# Mutating a minibinder against olfactomedin-like protein 2A

The surface that this 64-residue minibinder covered on olfactomedin-like protein 2A from Scleractinia was built mostly of β-strands and their connecting loops. Two binder helices lay across a mixture of hydrophobic and charged side chains, while the binder's C-terminal segment paired with a target strand.

Target sequence, possibly a single domain: MDLAVDEQGLWVLWGSTGNSYRLYASKIDVYKNTITQTYGLSTEKMNAMGNAFVSCGVIYCIDSYNTKPTTINFAYDTKTGKQWNPNIQFPNQYGYLSMVDYNPRERVLYAWNNKRQVTYSIAFEEH

Starting binder: MSLSDFILRRLLRRKQNQYIELGVTREEVEAAYGRRPDEILAELSEIARASGRVRSDGVIVLRR

Predicted structure:
């Protein structure tokens, strides 16, 4: 299990081995400590939990921890239920990606990349 | 809720320990105690950035 934060609040990313290593995302009500919604991603992304993040209600998964560059190759929009491969380049400049955290206050993705902290400013493209 | 307070607190503790390995002090982590979990996580990443150890490696464009 891993924690994620986006503009909507707190998420837990988790996986199930009994369902082809499917990745799940659960939205948390931090006042009641209850799950308000759970989304099952229709892909085998369980091993990407440390390299997945949530931004504006969209779950993104980074393909590889140890290739450079890699890609963000899976997205799931929790508002619509759509999923796709956005095929966004991710630099992985130091060749080993062990953790990502999105900060919605700053719109910055923090990464632990081969024992270094790196940041990526997040911009949103309309249409 | 299916996620207990115990599990949530364990997940928060694990994340705090990861930031301590990144150079956030115990005093900074303890100053965030008692806040909402989403505020703690954002604050820890901001503290780590303010330490001056964080590099900016560019811009990632997300399509919505």
């Amino acid at each position: 299990m891993d924690l994620a934060v986006d503009e909507q609040g707190l998420w837990v990313l988790w996986g199930s081995t009994g369902n082809s290593y499917r990745l799940y995302a659960s939205k948390i009500d931090v006042y009641k400590n209850t799950i308000t919604q759970t989304y099952g991603l229709s892909t085998e992304k369980m091993n990407a939990m440390g390299n997945a993040f949530v931004s504006c209600g969209v779950i993104y998964c980074i393909d590889s921890y140890n290739t450079k560059p890699t890609t963000i190759n899976f997205a799931y929009d929790t508002k619509t239920g759509k999923q796709w491969n956005p095929n966004i380049q991710f630099p992985n400049q130091y060749g080993y990606l062990s953790m990502v955290d999105y900060n919605p206050r700053e719109r910055v993705l923090y990464a632990w990349n081969n024992k270094r902290q790196v940041t990526y400013s997040i911009a949103f493209e309309e249409h | 809720m299916s996620l207990s307070d115990f599990i949530l607190r364990r997940l928060l503790r694990r994340k705090q320990n990861q930031y301590i390995e990144l150079g956030v002090t115990r005093e900074e982590v303890e100053a965030a105690y008692g806040r909402r979990p989403d505020e703690i996580l954002a604050e820890l990443s901001e503290i780590a950035r303010a330490s001056g150890r964080v590099r900016s490696d560019g811009v990632i464009v997300l399509r919505r």

All structures and outcomes were computed rather than measured, with the effect of each mutation estimated from a model of the complex. Each step mutated the parent sequence, meaning the best design up to that point.

## Step 1: L to E at position 3

Predicted binding by the variant with L to E at position 3 resembled that of the parent sequence. Neither leucine nor glutamate made a lasting target contact from this spot early in helix 1, so the new charge apparently had nothing to act on. Leucine stayed.

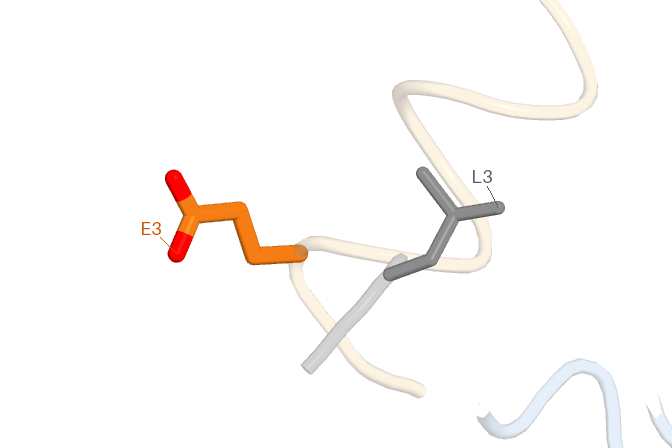
L to E at position 3, with the old binder laid onto the new pose, the old side chain gray and the new one orange; target residues, blue in other close-ups, were too distant to draw. The close-ups each come from a single predicted structure, whose polar contacts are dashed; only those that persist from model to model count as bonds in the text.

## Step 2: L to Y at position 3

With L to Y at position 3, modelled binding strength seemed level with the parent sequence. The aromatic ring found no steady partner either and was not kept. Tolerance of such different side chains suggested that this position lay outside the working interface.

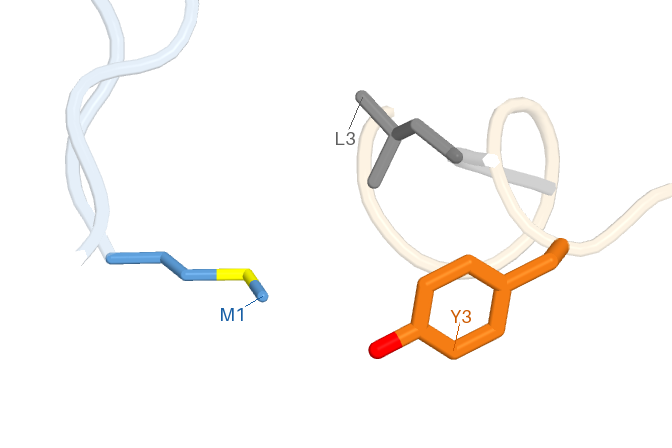
L to Y at position 3 near target M1, with the old binder laid onto the new pose.

## Step 3: V to S at position 59 and L to R at position 62

After V to S at position 59 and L to R at position 62, computed binding was far worse than that of the parent sequence. In the binder's strand, V59 had rested against target S121. L62 had nestled among target F53, Y60, I122 and F124 while forming backbone hydrogen bonds with A123 and E125.

The variant could not be placed reliably on the target and was dropped. Forcing a charge into a hydrophobic patch was a plausible cause, but serine also favors strands less than valine does, and the two effects could not be separated.

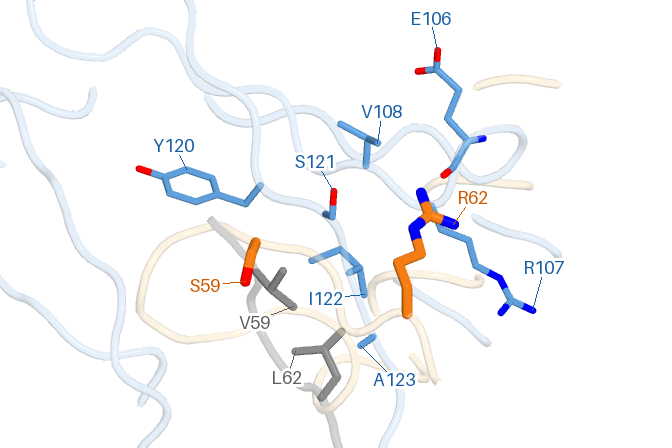
V to S at position 59 and L to R at position 62, laid onto the earlier pose near target residues including Y120, S121, I122 and A123.

## Step 4: A to I at position 42

When it came to A to I at position 42, predicted binding got better. The alanine, in helix 3, had touched target R105 and made a backbone hydrogen bond to N103. Isoleucine lacked that bond but lay against target V5, P104 and R105. Its larger, branched side chain probably filled space that a methyl group had left open. I42 was carried forward.

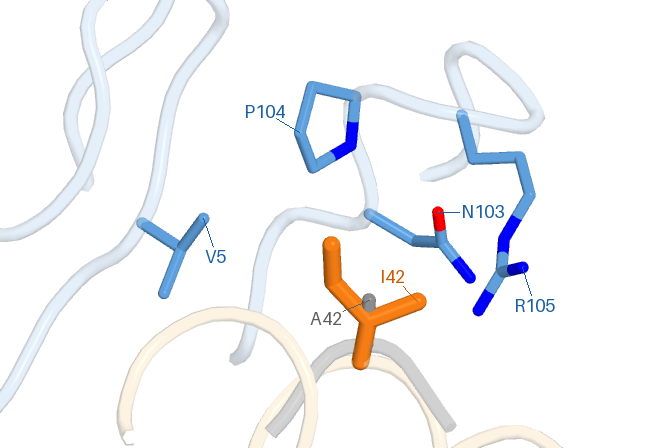
A to I at position 42, with target V5, N103, P104 and R105.

## Step 5: S to E at position 56

The models marked S to E at position 56 as probably a neutral change. Both side chains only grazed target T119 from the loop before the binder's strand, likely leaving glutamate's charge in water. Binder L41 picked up a contact with target A4 without evident benefit, and serine was retained.

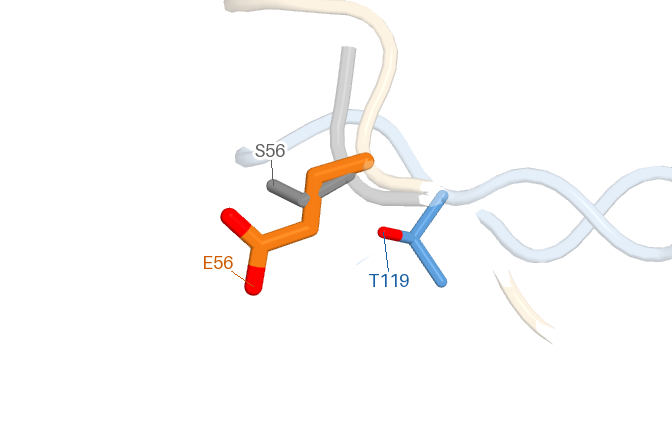
S to E at position 56, beside target T119.

## Step 6: D to P at position 38

D to P at position 38 gave a worse predicted binder. Near the start of helix 3, aspartate had leaned on target V5, whereas proline met V30. Binder R36 lost its own contact with V30, and binder L8 parted from target N33. The rigid proline ring may have changed how the helices settled on the surface. D38 stayed.

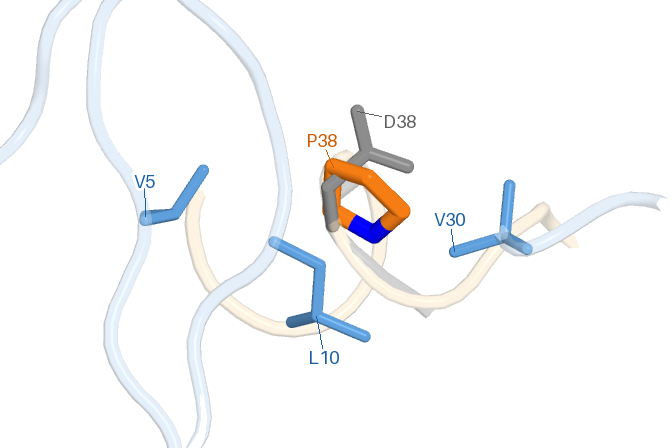
D to P at position 38, with target V5, L10 and V30.

## Step 7: E to N at position 46

Computed binding by the variant with E to N at position 46 trailed far behind that of the parent sequence. From helix 3, glutamate had formed a hydrogen bond with target N103 and a salt bridge with R105, despite lying close to the acidic E106. The variant yielded no dependable placement and was set aside. Asparagine, shorter and uncharged, presumably could not sustain that polar network.

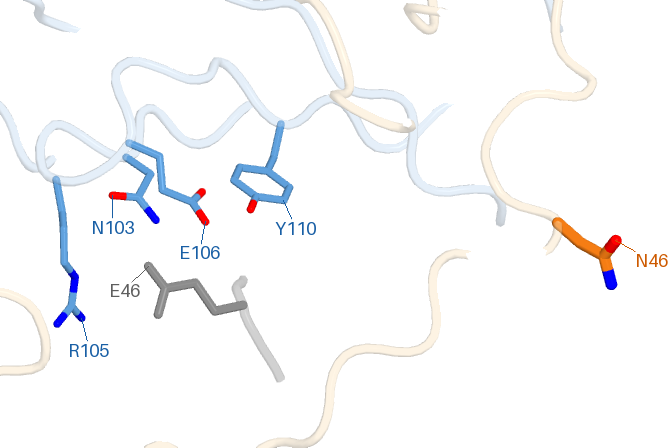
E to N at position 46, laid onto the earlier pose beside target N103, R105, E106 and Y110.

## Step 8: R to L at position 64

With R to L at position 64, predicted binding strength seemed far lower than for the parent sequence. The binder's terminal arginine had lain against target C56 and F124, near the like charge of K79, with its backbone bonded to that of E125. How the leucine variant sat on the target was uncertain, and the earlier contacts did not explain so large a loss. Leucine was rejected.

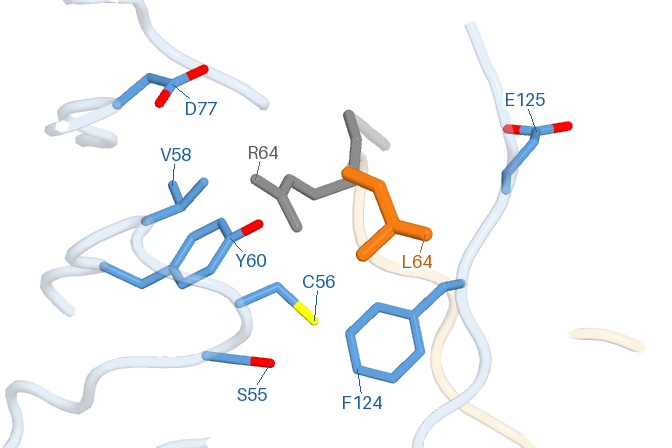
R to L at position 64, among target residues including C56, Y60, F124 and E125.

## Step 9: E to Y at position 46

After E to Y at position 46, modelled binding was far worse than that of the parent sequence. Tyrosine still touched target E106 but gave up the hydrogen bond to N103 and the salt bridge to R105. Elsewhere, binder R64 gained a backbone bond with target H127, and binder L8 left target N33.

A small and a large neutral replacement had now both fared badly, which pointed to a need for glutamate's charge and reach. E46 remained.

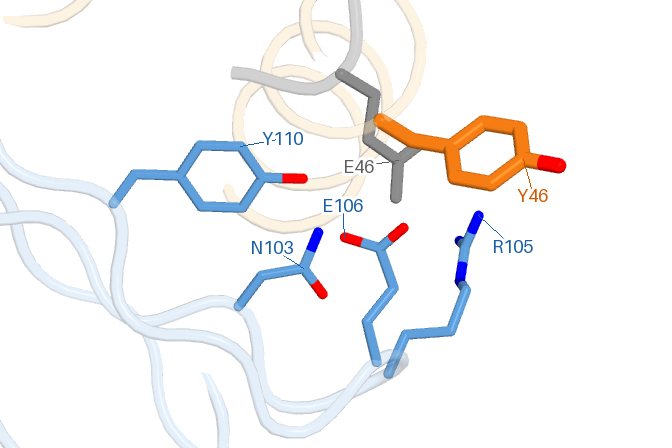
E to Y at position 46, with target N103, R105, E106 and Y110.

## Step 10: A to L at position 48 and R to M at position 64

As for A to L at position 48 together with R to M at position 64, predicted binding improved. In helix 3, leucine settled against target Q117, which alanine had scarcely reached. Methionine preserved the terminal contacts with target C56, F124 and E125, added a backbone bond with H127, and removed the positive side chain near K79.

Binder Y19 also closed against target D101, and the backbone of binder L22 bonded to target Q117. Both mutations entered the parent sequence, though neither could be credited alone.

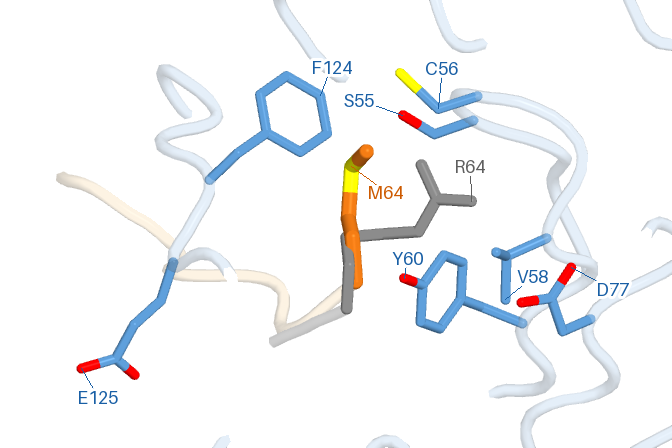
R to M at position 64, among target residues including C56, Y60, F124 and E125.

## Step 11: L to M at position 22

By prediction, L to M at position 22 probably made a better binder. Like leucine, methionine lay against target W112 from helix 1 and kept the backbone hydrogen bond to Q117. Some contacts elsewhere lapsed, including that of binder V54 with target V118. A flexible thioether might have fitted the tryptophan ring more comfortably, but the contacts themselves did not account for the gain. M22 was kept.

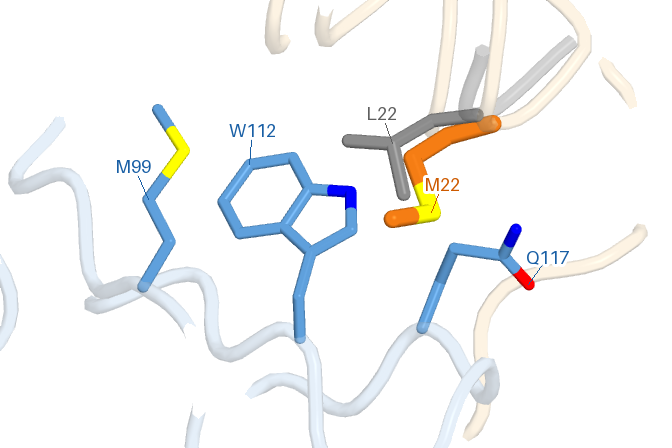
L to M at position 22, with target M99, W112 and Q117.

## Step 12: M to R at position 64

M to R at position 64 produced a better binder in the models. The restored arginine touched target C56 and F124 as methionine had, but lacked the backbone bond to E125. Binder L41 gained contact with target A4, while binder R55 lost its hydrogen bond to target Y94.

These shifts offered no clear explanation. The result hinted that L48 had driven the gain in step 10, although that mutation was never tried alone. R64 joined I42, L48 and M22 in the parent sequence.

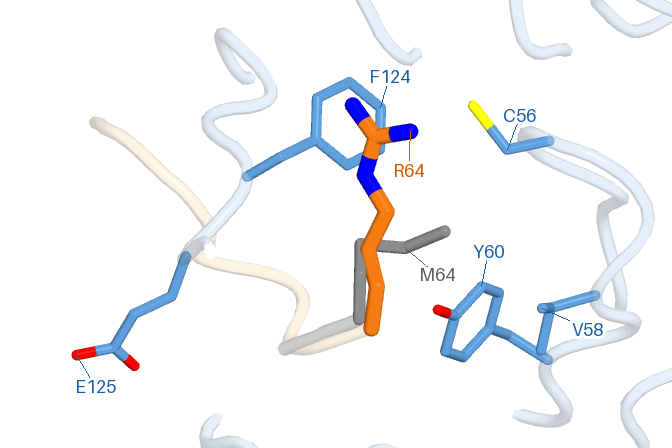
M to R at position 64, with target C56, V58, Y60, F124 and E125.

## Step 13: M to N at position 22

Predicted binding by the variant with M to N at position 22 trailed that of the parent sequence, in which methionine now touched both target M99 and W112. Asparagine stayed against W112 and hydrogen-bonded to it, but lost M99 and the backbone bond to Q117. Among other shifts, binder R63 lost its salt bridge with target E125. A short amide seemed a poor substitute for nonpolar coverage here, and M22 stayed.

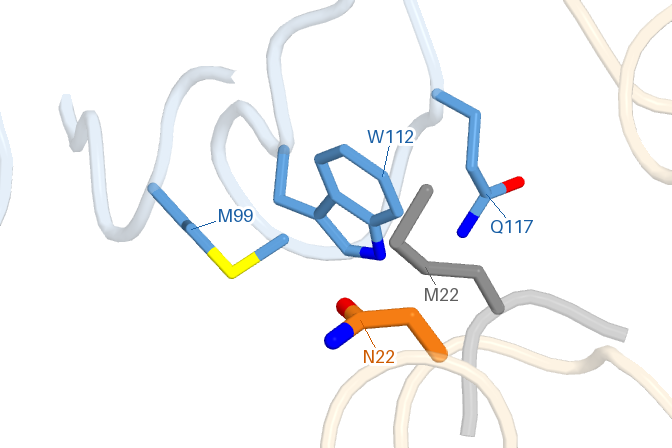
M to N at position 22, with target M99, W112 and Q117.

## Step 14: S to F at position 45

With S to F at position 45, computed binding strength seemed level with the parent sequence. Serine, in helix 3, had hydrogen-bonded to target N103 and touched Y110. Phenylalanine traded the N103 bond for broader contact across target D101, Y102, N103 and Y110, keeping a backbone bond to Y110. Binder Q18, L41 and I42 lost some packing, so gains and losses may have cancelled. Serine was retained.

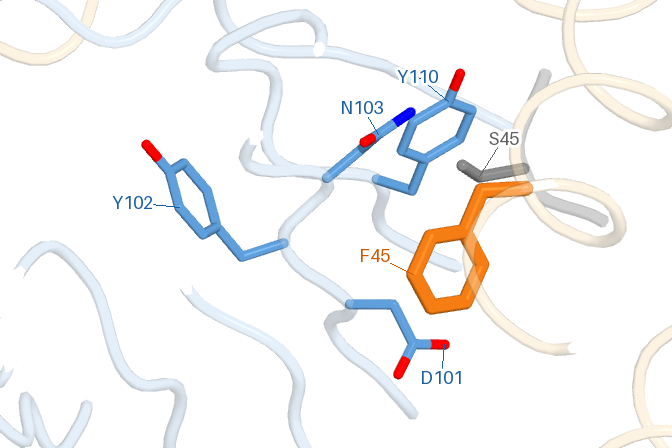
S to F at position 45, with target D101, Y102, N103 and Y110.

## Step 15: I to V at position 60

After I to V at position 60, expected binding was worse than that of the parent sequence. Valine kept the strand's backbone bonds with target S121 and A123 and met the same hydrophobic partners, F90, Y120 and I122, while contacts in the preceding binder loop shifted. Being one carbon smaller, it probably filled this site less snugly. I60 remained.

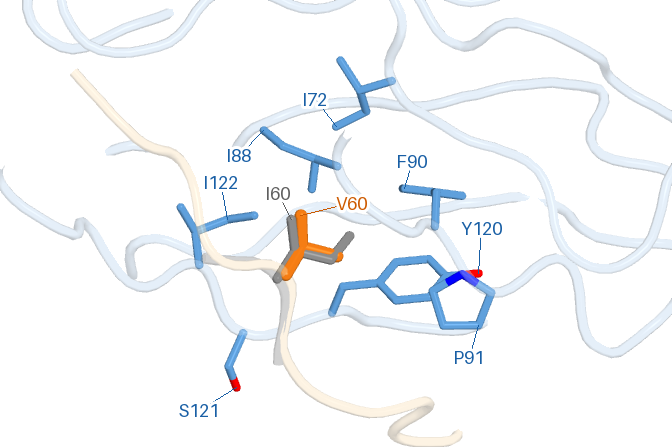
I to V at position 60, among target residues including F90, Y120 and I122.

## Step 16: Q to R at position 18

When it came to Q to R at position 18, predicted binding got worse. Arginine preserved glutamine's contact from helix 1 to target M99 and added a hydrogen bond to the backbone of S98. Elsewhere, binder L41 and R55 drew away from target A4 and R116, respectively, while other contacts formed. This mixed picture left the decline unexplained, and glutamine was kept.

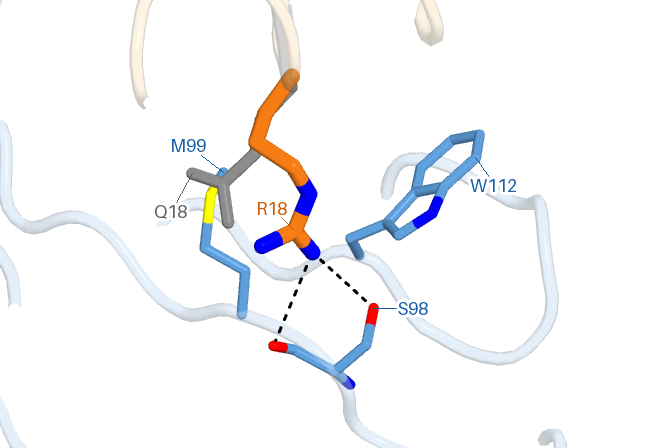
Q to R at position 18, with target S98, M99 and W112.

## Step 17: K to T at position 15

The models marked the variant with K to T at position 15 as probably a worse binder. Lysine had reached from helix 1 to form salt bridges with target D2 and D101. Threonine made neither and only brushed target L3. The likely cost was leaving those acidic residues without their positive partner, and K15 stayed.

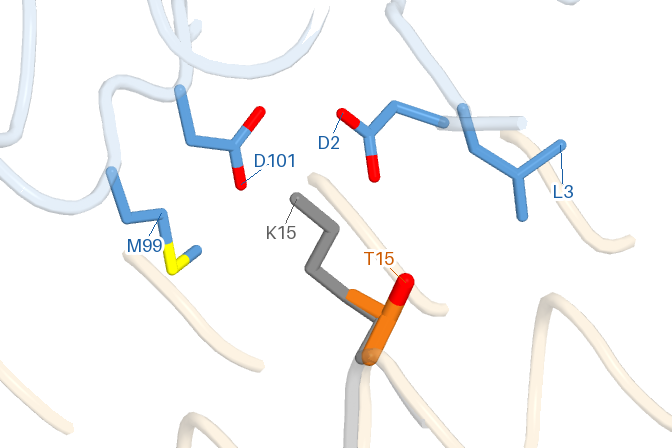
K to T at position 15, with target D2, L3, M99 and D101.

## The resulting design

The best design was the parent sequence from step 12, which was predicted to bind far better than the start and had a confidently modelled interface. It carried L to M at position 22, A to I at position 42 and A to L at position 48.

Final binder: MSLSDFILRRLLRRKQNQYIEMGVTREEVEAAYGRRPDEILIELSEILRASGRVRSDGVIVLRR

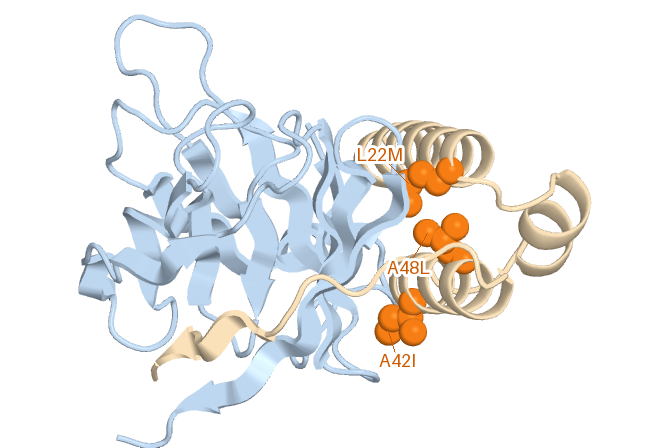
The whole final complex, with the target pale blue, the binder pale orange and the side chains that differed from the start as orange spheres.

## What this target wanted from a binder

The predictions favored long, complementary charges at two helical positions: lysine at binder position 15 for target D2 and D101, and glutamate at 46 for target N103 and R105. Around them, they favored sizeable nonpolar side chains, with methionine at 22 against target M99 and W112, and isoleucine at 42 against target V5, P104 and R105. Leucine at 48, beside target Q117, probably helped too.

Along the binder's strand, the models favored backbone pairing supported by isoleucine at 60 and, on the evidence of a double mutation only, valine at 59 and leucine at 62. Arginine was the preferred residue of those tried at 64. Positions 3 and 56 were indifferent to the mutations made, and 45 accepted serine or phenylalanine.

The predictions argued against removing the charges at 15 and 46, shortening the side chain at 60, or placing asparagine at 22, proline at 38, arginine at 18 or leucine at 64. An added hydrogen bond or a broader contact was not enough by itself to improve predicted binding.